# Shaping a nanobody interface against Cmr5

The target is Cmr5 from Anaerolineaceae, a protein associated with type III-B CRISPR systems. Its site is a helical surface that mixes aromatic side chains with charged and polar ones.

Target sequence: MAETVTEQRSLEQKRASHAYNSILEAKQSNVKELKSVARDAPASIQSNGLGQTLAFWKSKDKNKEKEKRYWVIYNHLSSWLKDQRVFEGSDLLVWIATTASSLHYRQATAEALAYLNWYKRFAEAELPDSTKE

Starting binder, a 114-residue nanobody: QVQLQESGGGLVQAGGSLRLSCAASGSISDFVGVGWYRQAPGKQREFVAISLGELIIYAGSVKGRFTISRDNAKNTVYLQMNSLEPEDTAVYYCNVEYEGRDYWGQGTQVTVSA

Computed backbone of the complex, before any changes:
């Protein structure tokens, strides 16, 4: 079915709003070096796929200062996809590994990219550059 | 196909104002989103202002000083820039989203002198 301009505009509005609020939250919490992860995220999904990118982020130790940025972006993306009912259950990566059909995985990938393009845009404008502060 | 043409840039002293215009070849009522971005030398392009239906978002560095608006009759998007600071110096780009694609103008230079 063709998506109308009004439907696409409404969805983009929701993506942008969630992403912006997520970036402001991270800024207030002073999440170290999140800007670099946000900058690279869409390209990583394009090159390596959604599942591989998420597995890499989740492999990081959330208790280490520089590594918590990966859990931050994982949680923001998961929150958005859950709000949009893209996946079910308690964990996005588990759903991909155990439940997602090929169709739903591709839909999740497309939605993740659309959301993370906004996330990247807002990160570029709002978050500090790393290490050189 | 959408073609965008920015205008209104120039040299202005700190504290001054400029209004940027972006003329579009398509009807702006058909665009999903419209926005202004900027790129300073040696930096990544960053959002300045975005209008998505009823939602308007400004970058924190320009909030309260800049205003995005549309004029559907003139098929033009505007960025009113007040209280300009040297840090606002950049090439400013208009962006629209139409039929799943982003379209960009060529950019207009804004230079704010101390």
């Amino acid at each position: 079915m063709a998506e109308t301009v009004t439907e696409q505009r409404s969805l983009e509005q929701k993506r942008a709003s969630h992403a912006y609020n997520s970036i402001l939250e991270a800024k207030q919490s002073n999440v170290k070096e999140l800007k670099s992860v946000a900058r690279d995220a869409p390209a990583s999904i394009q090159s390596n796929g959604l599942g591989q990118t998420l597995a890499f982020w989740k492999s990081k130790d959330k208790n280490k200062e520089k590594e918590k940025r990966y859990w931050v972006i994982y949680n923001h993306l998961s929150s958005w996809l859950k709000d949009q009912r893209v996946f079910e259950g308690s964990d996005l990566l588990v759903w991909i590994a155990t439940t997602a059909s090929s169709l739903h995985y591709r839909q999740a990938t497309a939605e993740a990219l659309a959301y993370l393009n906004w996330y990247k845009r807002f990160a570029e404008a709002e978050l500090p550059d790393s290490t050189k502060e | 196909q959408v073609q965008l043409q920015e205008s209104g840039g120039g040299l202005v002293q700190a504290g001054g104002s400029l209004r940027l215009s972006c003329a579009a070849s398509g009807s702006i009522s058909d665009f999903v989103g419209v926005g202004w971005y900027r790129q300073a030398p040696g930096k990544q392009r960053e959002f300045v202002a975005i209008s998505l239906g009823e939602l308007i978002i400004y970058a924190g560095s320009v909030k309260g000083r800049f205003t995005i608006s549309r004029d559907n009759a003139k098929n033009t998007v505007y960025l009113q820039m007040n209280s300009l600071e040297p840090e606002d110096t950049a090439v400013y780009y208009c962006n629209v989203e139409y039929e799943g694609r982003d379209y960009w103008g060529q950019g207009t230079q804004v230079t704010v002198s101390a």

Numbering is sequential along each chain and follows no antibody scheme. Initially, the binder's CDR1 loop meets target Q8, R9 and E12, while CDR2 covers Q13, A16, Y20, W118 and F122. CDR3 reaches target E12 and R121, and the framework lies along the stretch from R121 to E126. All structures and effects on binding described here are computed, not measured.

## 1. E97S

Binding after E97S is predicted to be weaker. In CDR3, E97 rests against target E12 despite their shared negative charge. Serine removes that repulsion, yet the variant cannot be placed reliably on the target. It may be too short to replace the packing.

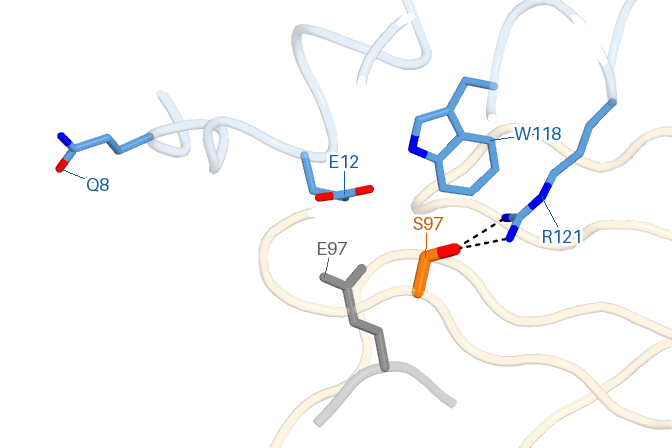
E97S near target Q8, E12, W118 and R121, with the old side chain gray, the new one orange and target residues blue. Throughout, dashed lines are the polar contacts of just the one model drawn; the text follows the consensus of the predictions, so the two can differ.

## 2. F31Q+V32W+I57Y

Adding F31Q+V32W+I57Y to the starting binder is expected to weaken binding. In CDR1, F31 and V32 form backbone hydrogen bonds with target R9, while I57 in CDR2 touches target A16, Y20 and F122. No dependable arrangement emerges for the variant. The new rings might crowd the interface, but no single change can be blamed.

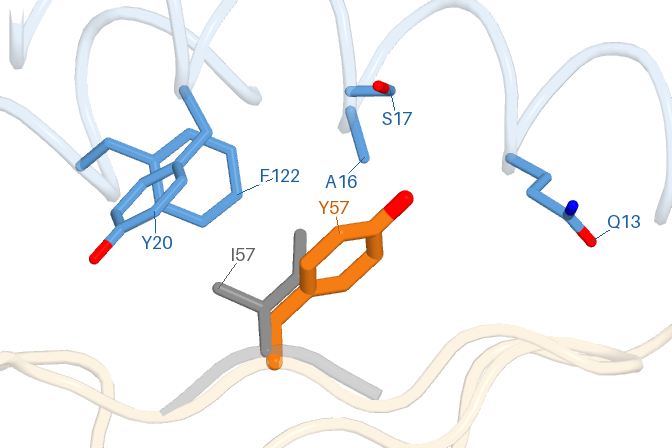
I57Y, overlaid on the earlier pose, with target A16, Y20 and F122.

## 3. A59Q

The A59Q variant is predicted to bind far more tightly than the starting design. In CDR2, A59 only grazes target A125 and E126, whereas glutamine settles against A125. Its extra length plausibly fills a gap at this end of the site. A59Q is carried forward.

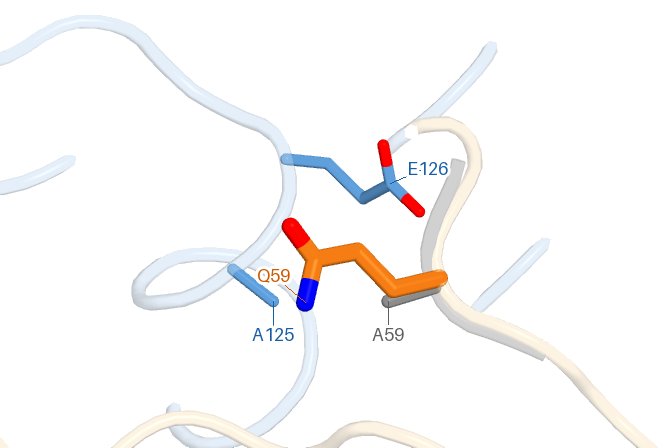
A59Q beside target A125 and E126.

## 4. V32T

Modelled binding after V32T is far weaker than for the best design so far. V32 packs against target Q8, R9 and E12, but the similarly sized, more polar threonine holds no lasting contact. Binder S29 and F31 lose their backbone hydrogen bonds to R9, and I50 leaves target F122. Binder L52 gains a backbone hydrogen bond to target Q13, which apparently cannot compensate.

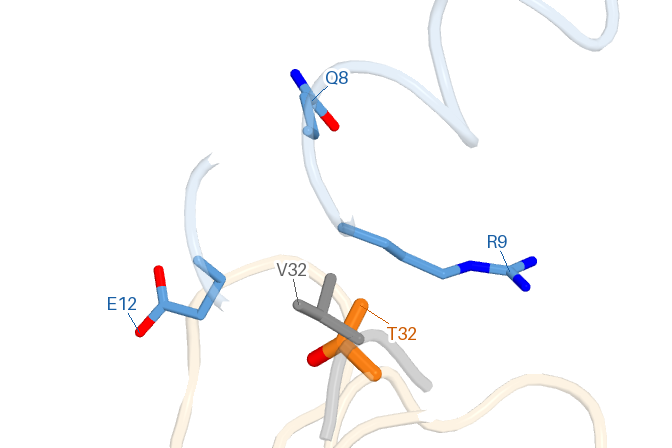
V32T beside target Q8, R9 and E12.

## 5. L55K

Adding L55K is expected to make binding much weaker. L55 in CDR2 lies against target Q13 and S17, and the lysine variant has no trustworthy placement. Although these target residues are polar, their carbon atoms may suit a compact hydrophobic partner better than a flexible, charged one.

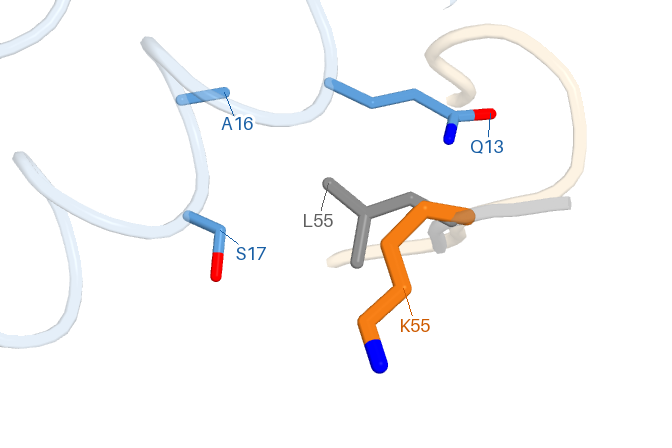
L55K, overlaid on the earlier pose, with target Q13, A16 and S17.

## 6. V32T+L52I+E54D

The V32T+L52I+E54D variant is predicted to bind more tightly than the best design so far. In CDR2, I52 retains leucine's contacts with target E12, Q13 and W118, and D54 retains a backbone hydrogen bond to Q13. T32 touches target R9 and E12, though not Q8 as valine does.

Because V32T alone is strongly unfavorable, one or both CDR2 changes appear to accommodate it, perhaps by adjusting how the loops sit. A change's value can thus depend on its company. All three are carried forward.

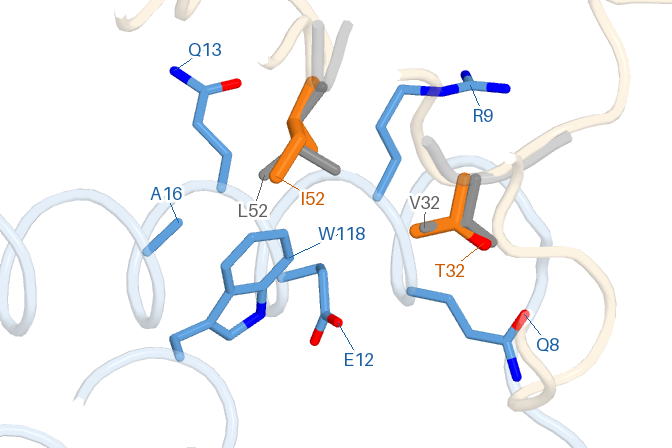
L52I and V32T with target Q8, R9, E12, Q13 and W118.

## 7. Y58I

Computed binding after Y58I is weaker. This CDR2 position keeps its backbone hydrogen bond to target Y20, and binder I52 gains one to target Q13. However, binder S29, F31 and T32 all lose contacts with target R9. Tyrosine may therefore support the binder's orientation indirectly.

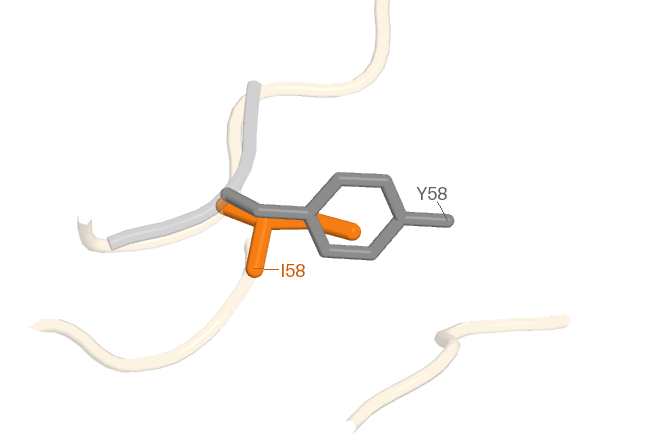
Y58I, with no target residue near enough to be drawn.

## 8. F31Q+T32Y+L55S

Adding F31Q+T32Y+L55S is predicted to weaken binding greatly. Beforehand, the F31 backbone bonds to target R9, T32 touches target R9 and E12, and L55 covers target Q13, A16 and S17. Afterwards, the binder's position is uncertain. Crowding at 32 or lost packing at 55 could contribute, but this step cannot separate the changes.

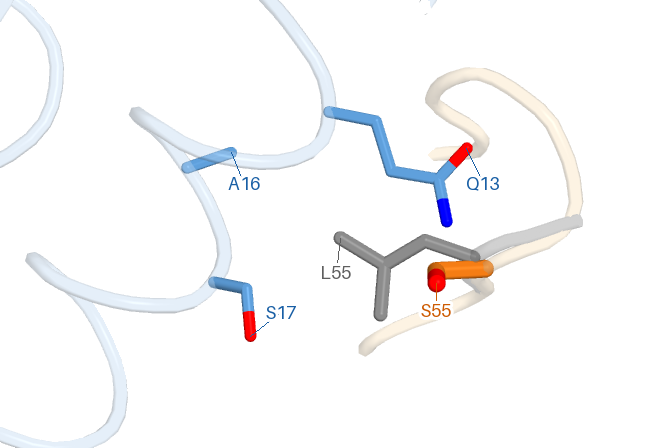
L55S, overlaid on the earlier pose, with target Q13, A16 and S17.

## 9. L55F

The L55F variant is expected to bind far less tightly than the best design so far. Phenylalanine still touches target Q13 and S17 but misses A16. Binder D54 loses its backbone hydrogen bond to Q13, and E97 its packing against target E12. Hydrophobicity alone seems insufficient, since a flat ring may not seat as branched leucine does.

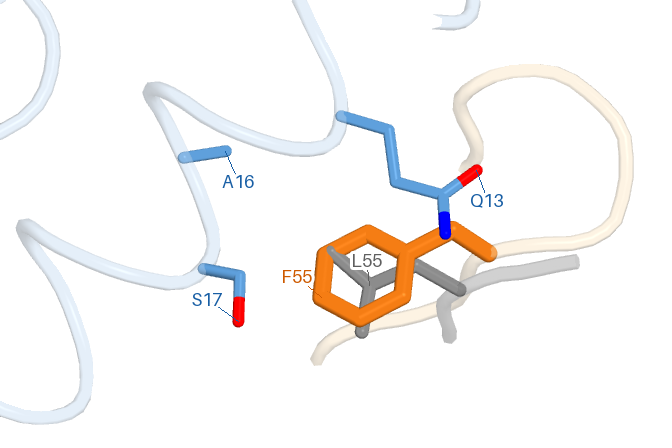
L55F beside target Q13, A16 and S17.

## 10. E97L

Binding after E97L is predicted to be stronger. Leucine preserves the packing against target E12 while removing the like charge. Together with the serine result, this suggests that neutralizing position 97 helps when enough side chain remains to make contact. E97L is carried forward.

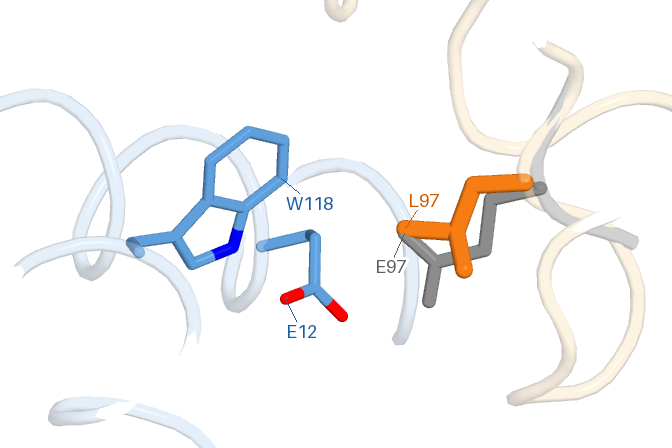
E97L beside target E12 and W118.

## 11. T32E

Adding T32E is expected to make binding far weaker. T32 now rests on target Q8, R9 and E12. Glutamate gives up that packing and lies near E12, where repulsion probably outweighs any attraction to R9. Backbone hydrogen bonds from binder F31 to R9 and from D54 to target Q13 disappear, as does L55's contact with target A16.

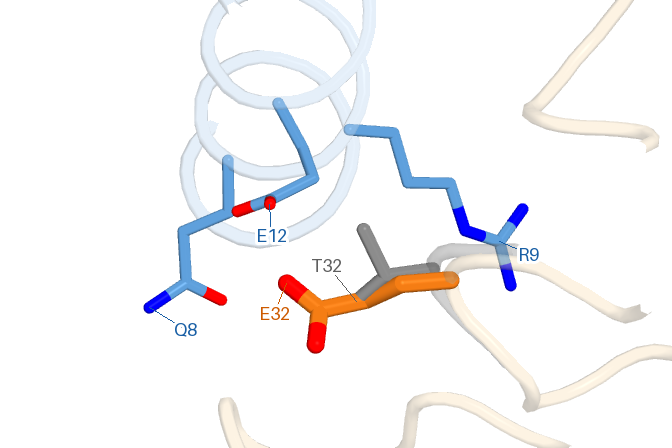
T32E beside target Q8, R9 and E12.

## 12. D102R

The D102R variant is predicted to bind much less tightly than the best design so far. D102 in CDR3 forms a salt bridge with target R121, and with arginine no convincing complex emerges. The reversal likely replaces an attraction with repulsion between positive charges.

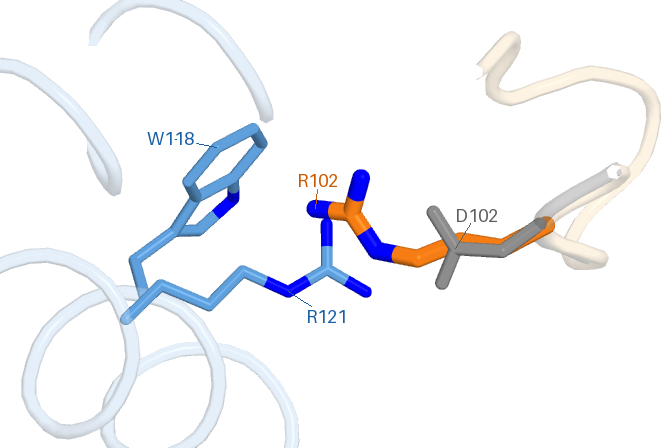
D102R, overlaid on the earlier pose, with target W118 and R121.

## 13. Q59K

Modelled binding after Q59K is about the same. Lysine touches target A125 as glutamine does and adds a hydrogen bond to its backbone, without evident benefit. Reaching A125 seems to matter more than the side chain's charge. Q59 stays.

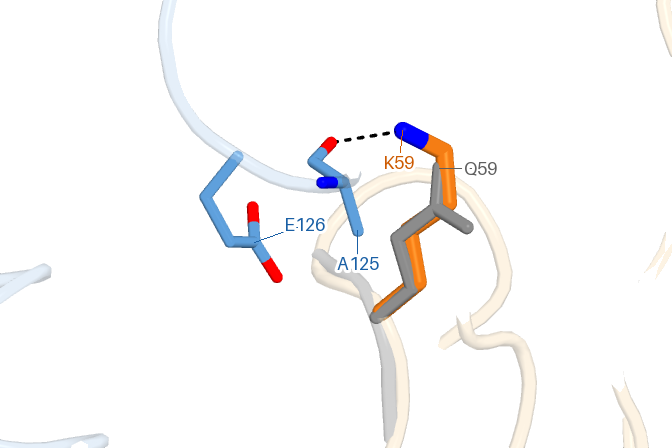
Q59K beside target A125 and E126.

## 14. F31N

Adding F31N is predicted to weaken binding sharply. Asparagine touches target S10 in place of the backbone hydrogen bond to R9. Binder S29 also loses its bond to R9, and T32 comes away from target R9 and E12. Although F31 contacts the target through its backbone, its ring may help hold CDR1 in shape.

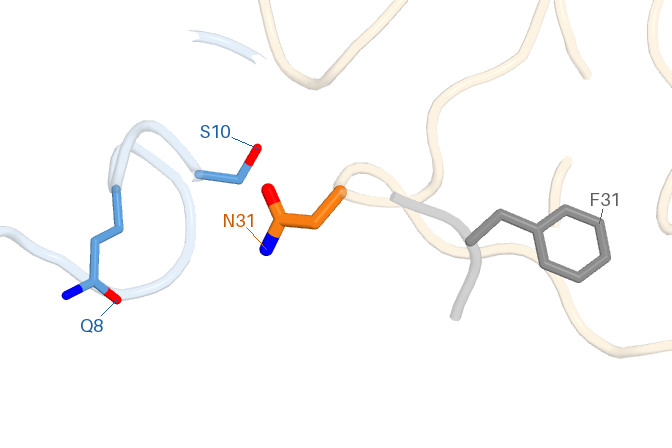
F31N, with the old binder overlaid on the new pose, near target Q8 and S10.

## 15. L55Y

The L55Y variant is expected to bind less tightly than the best design so far. Tyrosine keeps contact with target Q13 and S17 but, like phenylalanine, misses A16 and costs binder D54 its bond to Q13. A new hydrogen bond to S17 may explain why the penalty is milder than phenylalanine's.

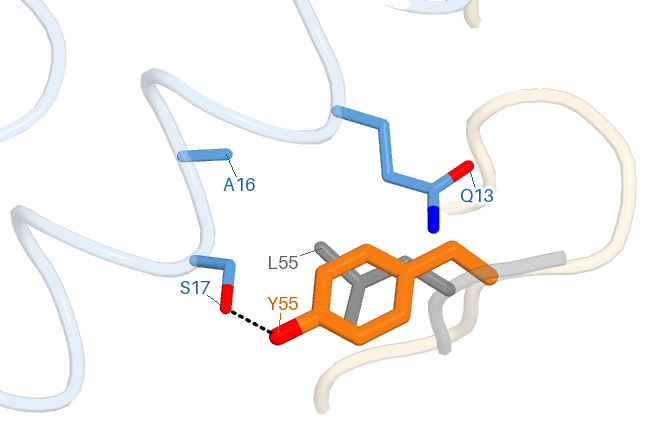
L55Y beside target Q13, A16 and S17.

## 16. F31Y

Computed binding after F31Y is essentially unchanged. The backbone hydrogen bond to target R9 persists, consistent with either aromatic ring supporting the loop. F31 stays.

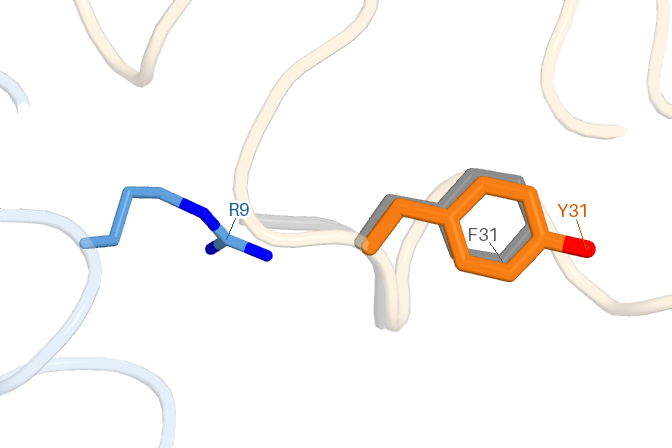
F31Y beside target R9.

## 17. I57T

Adding I57T is predicted to make binding far weaker. I57 nestles against target Y20 and F122, whereas the threonine variant cannot be positioned with confidence. A smaller, polar side chain probably covers these aromatic rings poorly.

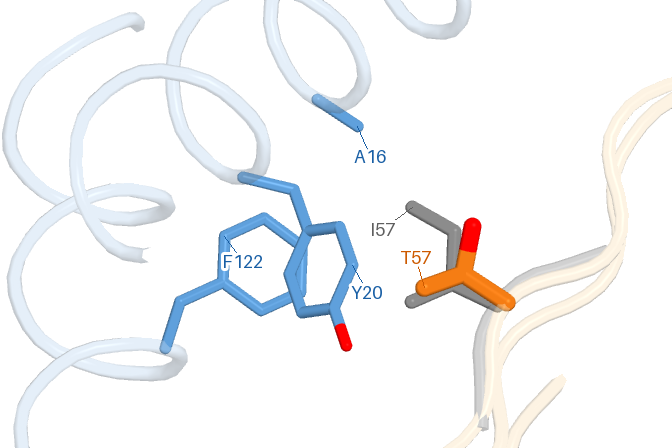
I57T, overlaid on the earlier pose, with target A16, Y20 and F122.

## What the target asks of a binder

The best design overall is V32T+L52I+E54D+A59Q+E97L. It has a confidently modelled interface and is predicted to bind far more tightly than the starting design.

Final sequence: QVQLQESGGGLVQAGGSLRLSCAASGSISDFTGVGWYRQAPGKQREFVAISIGDLIIYQGSVKGRFTISRDNAKNTVYLQMNSLEPEDTAVYYCNVLYEGRDYWGQGTQVTVSA

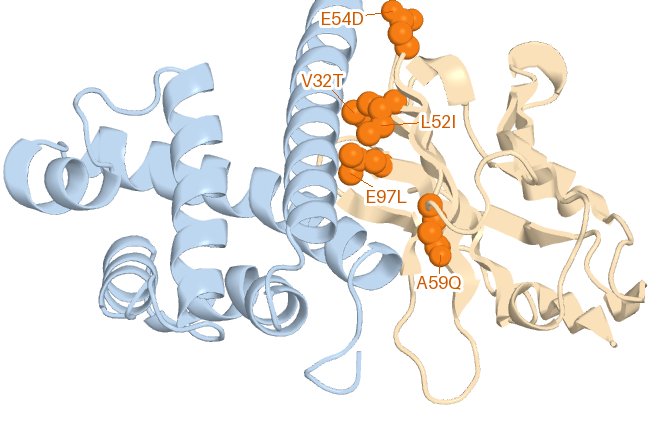
The final complex, with the target pale blue, the binder pale orange and the changed side chains as orange spheres.

The predictions favor branched hydrophobic side chains at the centre of the interface: binder I50 and I52 against target W118, L55 against Q13, A16 and S17, and I57 against Y20 and F122. Around them, they favor leucine at binder position 97 beside target E12, aspartate at 102 opposite R121, and glutamine or lysine at 59 to reach A125.

CDR1's backbone hold on target R9 fares best with phenylalanine or tyrosine at 31 and a small, uncharged residue at 32, where threonine is favored only alongside L52I+E54D. The predictions argue against like charges at binder positions 32, 97 and 102, aromatic rings or lysine at 55, small polar residues at 31, 57 and 97, and isoleucine in place of Y58.